# Reading the interface between a minibinder and an EthD domain protein

The target is an EthD domain-containing protein from leotiomyceta, and the sequence shown may be just one domain of it. Its binding site consists mostly of strands and loops, where tyrosines and aliphatic side chains lie among positively charged residues.

Target sequence: MVFRVYLLAVKAPGISLEEFKDQWDHHHVNMLKEIAGDAYPQNHYHRYPTQAKGPADTKYDGIGYLEFKDKAAFLKLREITETPENKTRLEAHDKTFLDVDKIQMCIVDEGQ

Starting binder, 70 residues: MLRVIILFEADNETIQLELDPKDQAIILPNLKNKKPTEEDIEKVLEFIKKEFPGKDPEIIDLIVFKPKSQ

The predicted pose of the binder on its target:
Amino acid sequence: MVFRVYLLAVKAPGISLEEFKDQWDHHHVNMLKEIAGDAYPQNHYHRYPTQAKGPADTKYDGIGYLEFKDKAAFLKLREITETPENKTRLEAHDKTFLDVDKIQMCIVDEGQ
Amino acid sequence: MLRVIILFEADNETIQLELDPKDQAIILPNLKNKKPTEEDIEKVLEFIKKEFPGKDPEIIDLIVFKPKSQ
């Protein structure tokens, strides 16, 4: 069963939306491809909403989507990205363009 | 409680719309922690057309998830 993950992200304070998009679309994607190798998701994109509506005025600057053929494929990526070296590298870059305290991971169709 | 965020395009703009619990219950009464059905998407599109008249919206994604627990 396809395993689907959304990342709901807020840009770091003090950077432009254009800079946020460049960092996520290019630099972060390139780093993730390098780290993940064959574990890279089979479908991966970002959307950058320009308007937000809703009760809590929840506004995300970017919405990432990652798709894997199954949960095991997702867990393989997580294992690779959670090694001390990779985690340090990813976290250091994330802080340059993300408000890391406001990111929300959403796992779709987990089923219970 | 489930959070429902509709990601859609209208007039070349990408819009994120979060449904409050009341609208969620009215529009999607049978929605659980699973992938939205085609029927769910159709009901959401009808809601968006009412809220954004004359826009001709296109659904990109319907994101359904449980928020982080405390």
């Amino acid at each position: 069963m396809v395993f689907r993950v959304y990342l709901l992200a807020v840009k770091a304070p003090g950077i432009s939306l254009e800079e946020f998009k460049d960092q996520w679309d290019h630099h972060h994607v390139n780093m993730l491809k390098e780290i993940a190798g064959d574990a890279y998701p089979q479908n991966h994109y970002h959307r950058y909403p320009t308007q937000a509506k809703g009760p809590a005025d929840t506004k995300y600057d970017g919405i990432g989507y990652l798709e894997f053929k199954d949960k095991a494929a997702f867990l393989k990526l997580r294992e690779i990205t959670e090694t001390p070296e990779n985690k340090t590298r990813l976290e250091a870059h994330d802080k340059t363009f993300l408000d890391v305290d406001k990111i929300q991971m959403c796992i779709v169709d987990e089923g219970q | 409680m489930l959070r429902v965020i509709i990601l859609f395009e209208a007039d070349n703009e990408t819009i994120q719309l979060e449904l409050d619990p009341k609208d969620q219950a009215i529009i999607l009464p049978n929605l659980k922690n699973k992938k939205p059905t085609e029927e769910d998407i159709e009901k959401v599109l009808e809601f968006i057309k009412k809220e954004f008249p004359g826009k001709d919206p296109e659904i990109i994604d319907l994101i359904v998830f449980k928020p982080k627990s405390q």

All the complexes described here are computer models, and every binding outcome is a prediction drawn from them rather than a measurement. Each step mutates the best design so far, called the incumbent, and is compared with it.

## The binder's second strand and the loops

What does K68Q do in the binder's tail? Predicted binding stays about the same, and the starting design remains the incumbent. Binder Lys68 only grazes target Ile103 and Gln104, and glutamine likewise just brushes Gln104, so the charge seems to matter little.

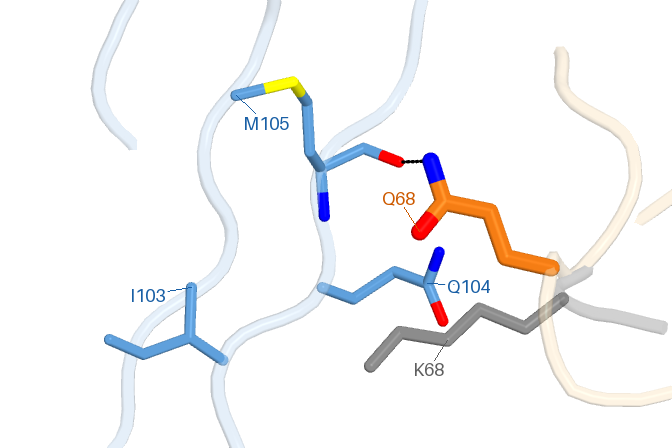
K68Q near target Ile103, Gln104 and Met105, with the old side chain gray, the new one orange and target residues blue. Each close-up shows one of several predicted models, with close polar atoms joined by dashes; some don't hold up in repeat predictions, and the text doesn't count them.

How does the binder fare with Q16Y in its second strand, D20Y in the following loop and I63V in its third strand? The calculation strongly disfavors the set and finds no reliable pose. In the incumbent, Gln16 pairs its backbone with target Gln51 and Lys53, hydrogen-bonds to the backbone of target Tyr60, and fits against target Pro49, Ala52, Lys59 and Tyr60. Tyrosine may be too bulky there, but the other mutations also alter residues that touch the target, Asp20 at Pro55 and binder Ile63 at target Tyr6 and Ile63.

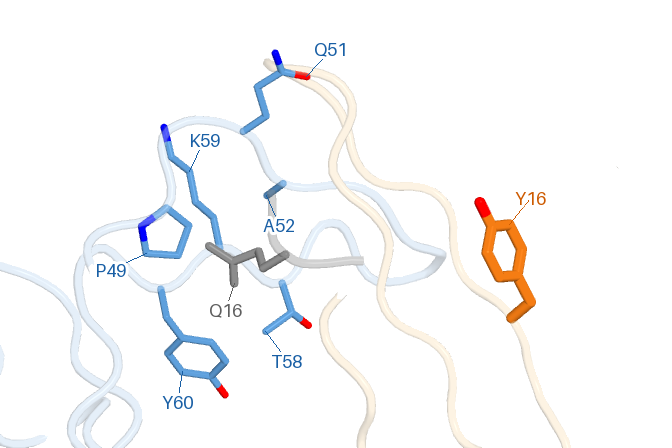
Q16Y laid onto the incumbent's pose, among target Pro49, Gln51, Ala52 and Tyr60.

What about Q16W, L17K and D20L along the same stretch? Predicted binding is much weaker, with no dependable placement. Tryptophan could crowd the space around binder position 16, while lysine puts a positive charge where binder Leu17 rests on target Lys53. Neither effect can be separated from the loss of binder Asp20.

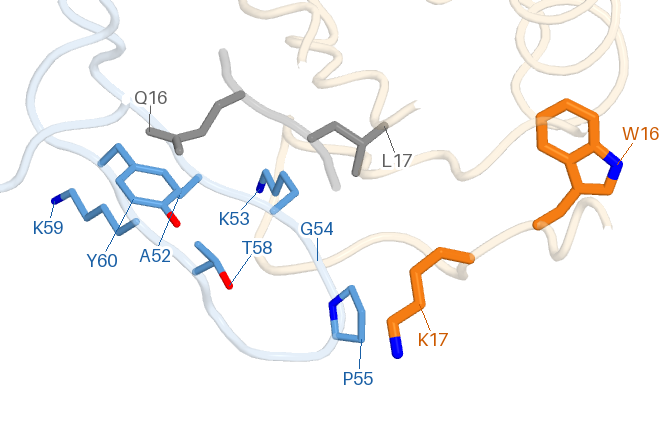
Q16W and L17K laid onto the incumbent's pose, near target Ala52, Lys53 and Tyr60.

Does T14S, in the second strand, make a difference? The modelled interaction hardly changes, so threonine stays. Serine gives up the contact with target Pro49 but keeps the backbone hydrogen bonds to target Thr50 and Gln51, which suggests that threonine's methyl group is dispensable.

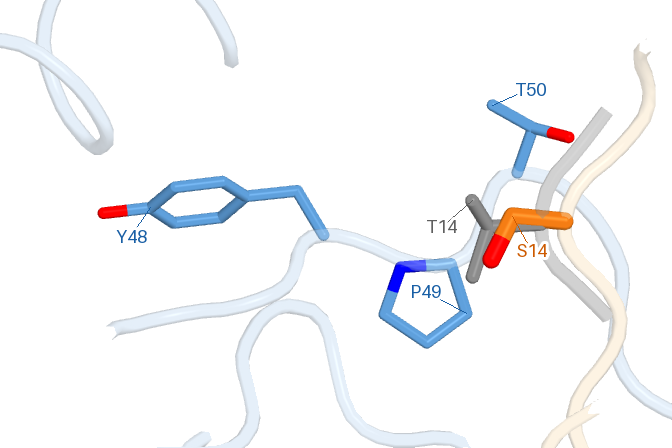
T14S beside target Tyr48, Pro49 and Thr50.

What happens with L17E, farther along that strand? The calculation has no clear preference, and leucine is retained. Glutamate lies against target Lys53 as leucine does, without forming a salt bridge to it. Elsewhere, salt bridges to target Arg4 and Arg47 appear while other contacts disappear, with no apparent net benefit.

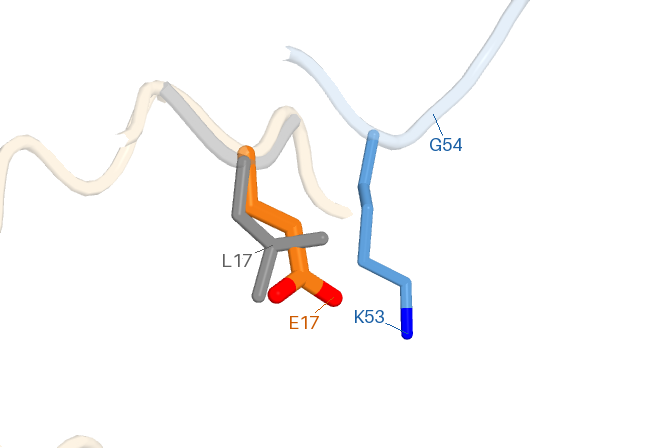
L17E next to target Lys53 and Gly54.

## Around target Arg47 and Lys53

How do E18K in the second strand, F52R in a loop and I60V in the third strand work together? They are expected to hurt badly, and the complex cannot be modelled with confidence. Binder Glu18 and Phe52 both meet target Lys53 in the incumbent, so placing positive charges at both positions plausibly causes repulsion. The valine's share is unknown.

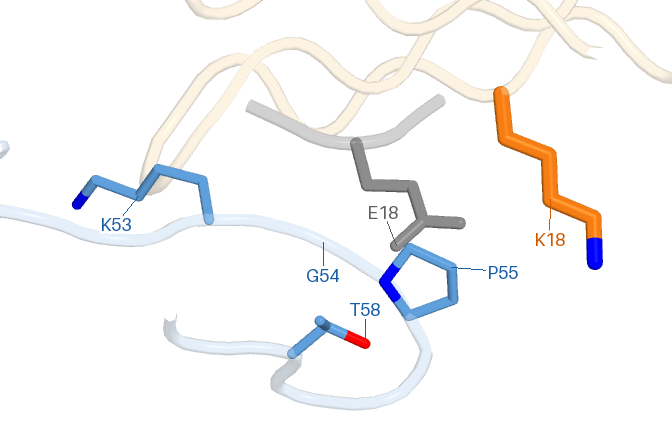
E18K laid onto the incumbent's pose, by target Lys53, Pro55 and Thr58.

What does I60M do by itself in the third strand? The modelled interaction gets stronger, and this variant becomes the incumbent. Isoleucine scarcely reaches target Arg47, whereas the longer, flexible methionine settles against it, probably using the nonpolar surface that arginine offers alongside its charge. Binder Asp61 also gains a salt bridge to that arginine, although some contacts elsewhere are lost.

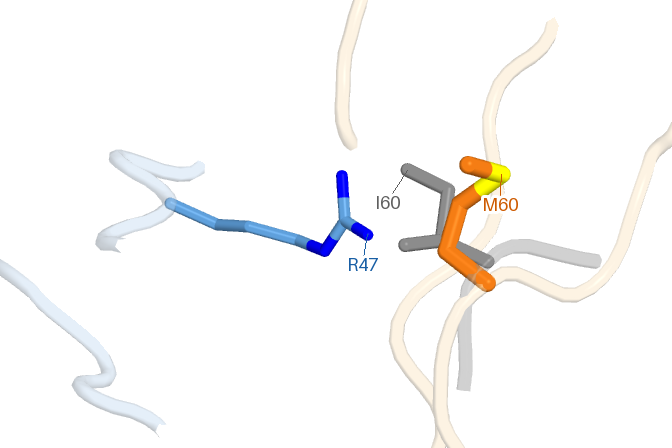
I60M beside target Arg47.

How does the second strand take T14E? Predicted binding is weaker, and the mutation is dropped. Glutamate keeps threonine's contacts with target Pro49 and Thr50 and adds packing and a salt bridge with target Arg47, while binder Lys68 loses a backbone hydrogen bond to target Gln104. These contacts do not readily explain the decline; a new salt bridge is no guarantee of a gain.

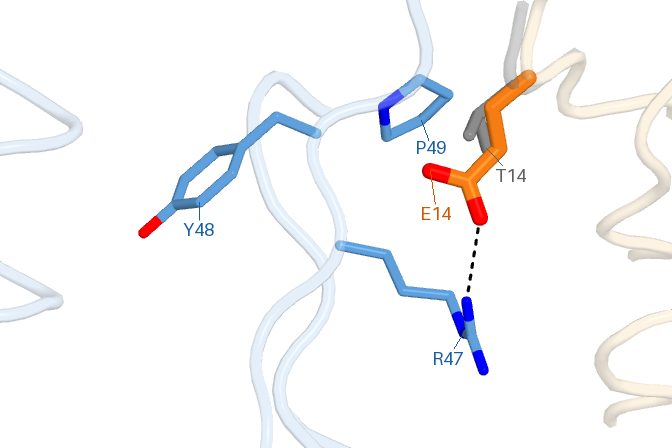
T14E with target Arg47, Tyr48 and Pro49.

What comes of I5L in the first strand, E18G in the second and D23Q in the first helix? The combination is heavily disfavored by the calculation, leaving no trustworthy pose. In the incumbent, Ile5 touches target Tyr60 and Asp23 has no steady partner on the target. Binder Glu18 pairs with the backbone of target Lys53, rests on Pro55 and hydrogen-bonds to Thr58, making its loss a suspect that this step cannot isolate.

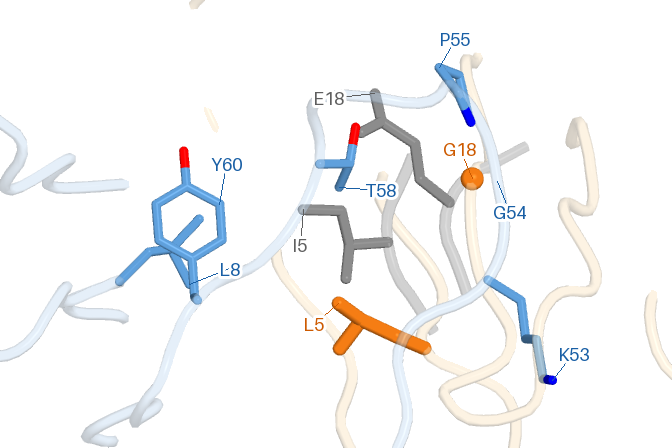
E18G and I5L laid onto the incumbent's pose, with target Leu8, Lys53, Pro55 and Tyr60.

And Q16D alone, in the second strand? Predicted binding becomes far weaker, and no convincing pose emerges. Aspartate is shorter than glutamine, is charged, and lacks its hydrogen-bond-donating amide. It probably cannot reproduce the bond to the backbone of target Tyr60 or the fit against target Pro49.

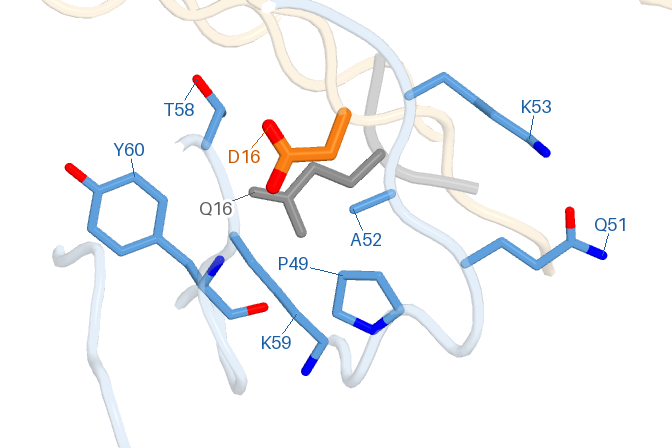
Q16D laid onto the incumbent's pose, among target Pro49, Gln51, Lys53 and Tyr60.

What does E18G do on its own? It is expected to hurt greatly, again without a reliable pose, so the incumbent stands. Glycine has no side chain to offer target Pro55 or Thr58, and its flexibility may loosen the end of the binder's strand. In this background it suffices for a decline like the one seen alongside I5L and D23Q.

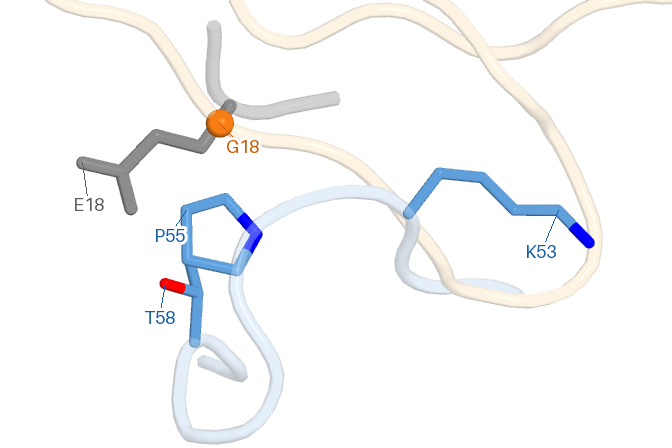
E18G laid onto the incumbent's pose, near target Lys53, Pro55 and Thr58.

## The binder's strands and target Tyr60

What if I5L comes with N30D in a loop and D40Q in the second helix? The calculation favors this set, and all three mutations join I60M in the incumbent. Leucine lies against target Tyr60 just as isoleucine does, while binder positions 30 and 40 make no lasting target contact before or after.

The gains appear elsewhere: binder Asn33 hydrogen-bonds to the backbone of target Ile107 and Asp109, and binder Lys66 makes a backbone hydrogen bond to target Gln104. A few contacts go, including the bond from binder Arg3 to target Tyr60. The loops may be seated better, but no single mutation can take the credit.

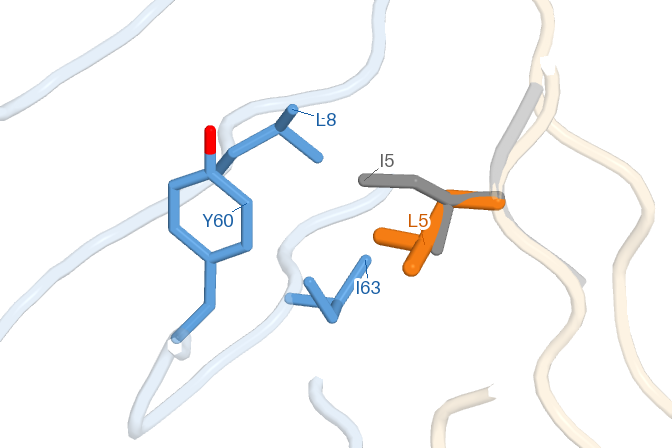
I5L near target Leu8, Tyr60 and Ile63.

How does L7K play out in the first strand? The modelled interaction is much weaker, its geometry uncertain, and leucine stays. Binder Leu7 nestles against target Arg47 and Ile63. Lysine would bring a positive charge next to both an arginine and a hydrophobic side chain, a likely mismatch with each.

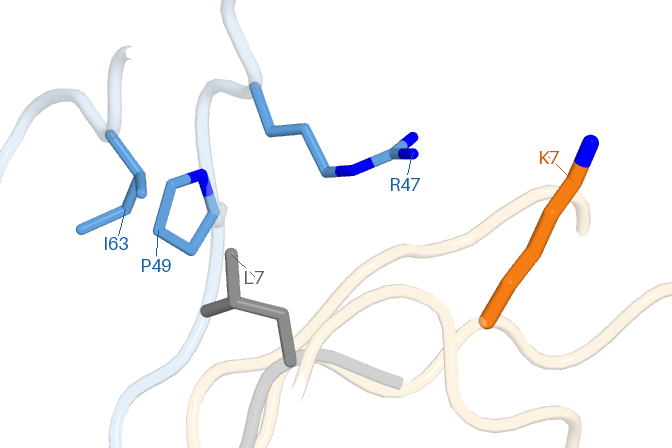
L7K laid onto the incumbent's pose, facing target Arg47, Pro49 and Ile63.

What does E18G do in the present incumbent? This time predicted binding is essentially unchanged, and the mutation is not kept. Glycine preserves the backbone pairing with target Lys53 while losing contact with target Ala56. New salt bridges, from binder Arg3 to target Asp57 and binder Glu51 to target Lys53, may compensate. The cost of glycine here evidently depends on the rest of the binder.

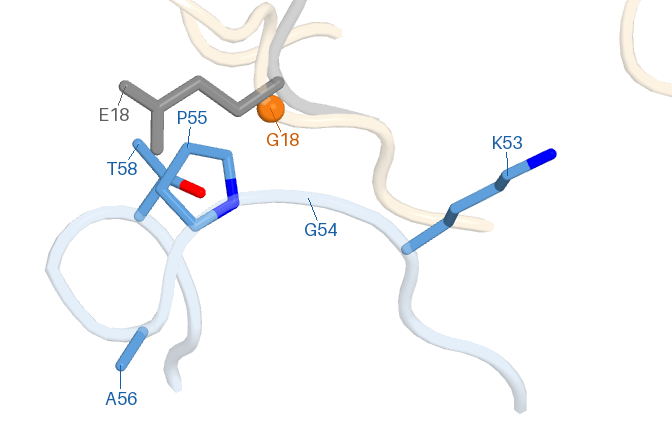
E18G alongside target Lys53, Pro55, Ala56 and Thr58.

What is the effect of I15V and Q16R in the second strand, with L19V just beyond it? The calculation disfavors them sharply and cannot place the binder with confidence. In the incumbent, Ile15 leans on target Gln51 and Leu19 only skims target Pro55. A long, charged arginine may not fit where Gln16 meets target Pro49 and Ala52, in line with the other replacements there, though the valines may contribute.

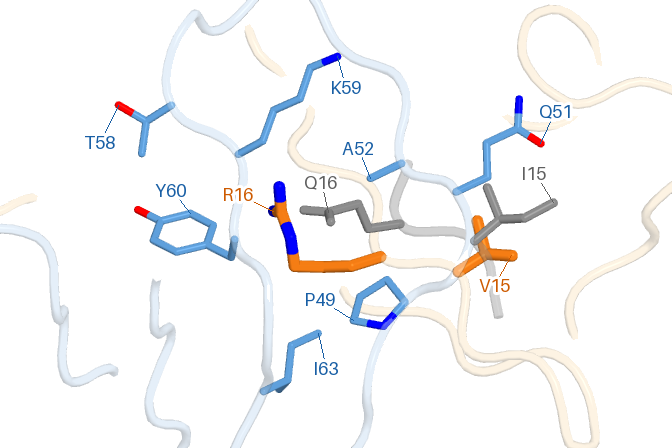
Q16R and I15V with target Pro49, Gln51, Ala52 and Tyr60.

How about E13L in the second strand, with M60E and V64I in the third? Predicted binding falls steeply, and no credible pose remains. Leucine cannot make a side-chain hydrogen bond to target Gln51, the partner of binder Glu13, and glutamate may not match methionine's fit against target Arg47 despite its complementary charge. Binder Val64 has only glancing contact with target Cys106. The individual effects stay unresolved.

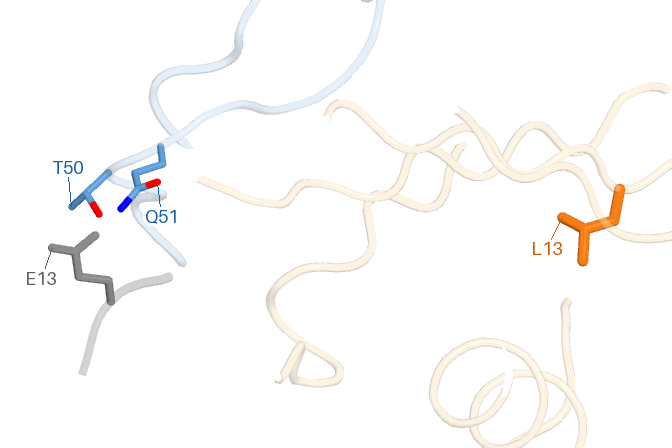
E13L laid onto the incumbent's pose, beside target Thr50 and Gln51.

## The target's arginines and their neighbors

What follows from K35L, in a binder loop? It is expected to help, and it is carried into the incumbent. Lysine lies against target Arg4, holding two positive charges close together. Leucine keeps that packing and also reaches target Val108, so relief of repulsion and added hydrophobic contact are both plausible reasons.

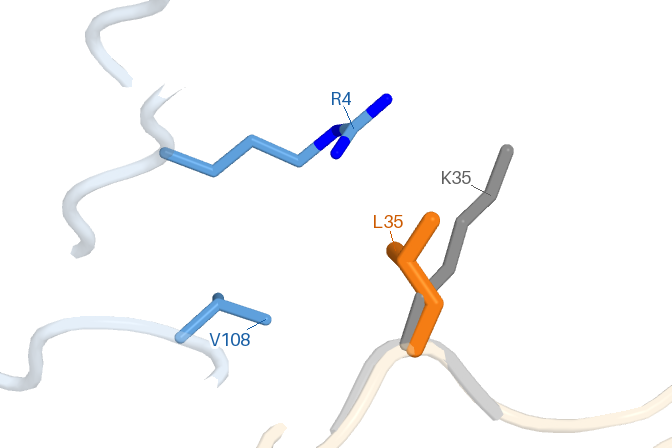
K35L with target Arg4 and Val108.

How does T14E fare when joined by K34Y in that loop and V64M in the third strand? The modelled interaction gets far weaker, and none is adopted. Binder Glu14 again forms a salt bridge with target Arg47, position 34 remains at the fringe near target Val108, and Met64 loses valine's faint touch on target Cys106. Packing also slips at target Leu8, Tyr45 and Val108. T14E is disfavored alone in an earlier background, but the contacts do not clearly account for this larger drop.

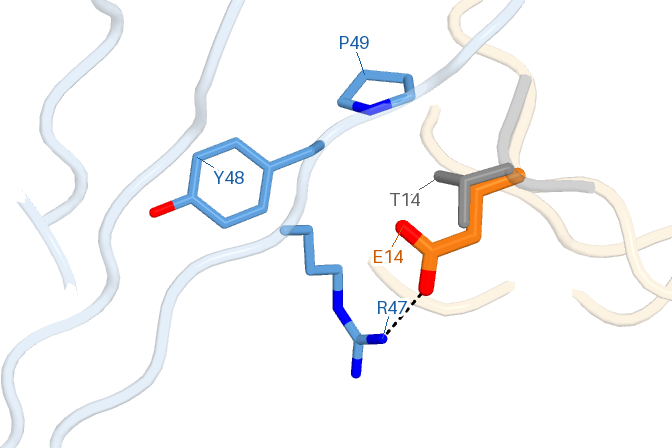
T14E near target Arg47, Tyr48 and Pro49.

What does D61L do in the third strand? Predicted binding is much weaker, so aspartate stays. Binder Asp61 hydrogen-bonds to target Tyr6 and Tyr45 and forms a salt bridge with target Arg47; leucine retains only packing against Tyr6. Binder Asn33 also loses its hold on target Ile107 through Asp109. The tyrosines and arginine appear to need a polar partner, which a hydrocarbon of similar shape cannot provide.

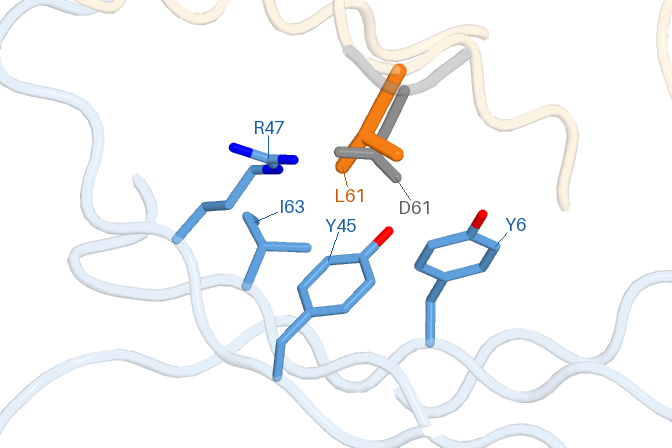
D61L among target Tyr6, Tyr45, Arg47 and Ile63.

## The whole interface

The best design carries I5L, N30D, K35L, D40Q and I60M. Its predicted binding is far stronger than that of the starting design, and its interface is modelled with confidence.

Final binder: MLRVLILFEADNETIQLELDPKDQAIILPDLKNKLPTEEQIEKVLEFIKKEFPGKDPEIMDLIVFKPKSQ

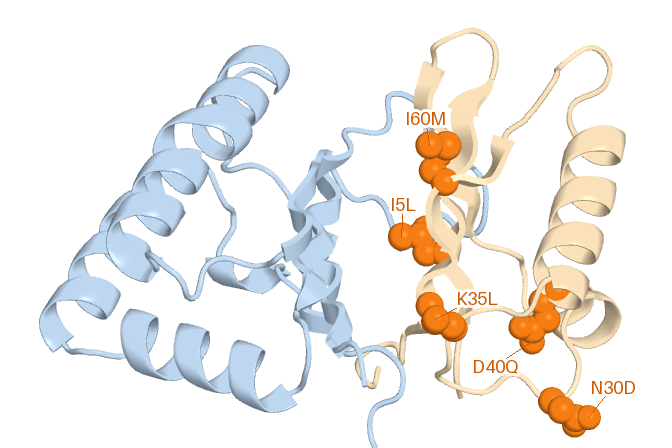
The whole final complex, with the target pale blue, the binder pale orange and the side chains that differ from the start as orange spheres.

The predictions favor a binder whose second strand pairs its backbone with target Thr50, Gln51 and Lys53. Glutamine is preferred at binder position 16: aspartate is strongly disfavored alone, as are tyrosine, tryptophan and arginine within combinations. Binder position 14 accepts threonine or serine, while glutamate is expected to hurt despite its salt bridge. Glutamate is the safer choice at position 18, since glycine is tolerated in only one background.

Around that strand, the calculation favors hydrophobic binder side chains against the target's arginines, with Leu7 and Met60 at target Arg47 and Leu35 at target Arg4 and Val108. It also favors keeping binder Asp61 as the polar partner of target Tyr6, Tyr45 and Arg47. Binder Leu5 on target Tyr60 and binder Asn33 along the target backbone belong to the preferred model, though their separate worth is untested. Above all, the predictions argue against placing positive charges beside the target's basic residues, and against giving up the polar contacts of binder Gln16 and Asp61.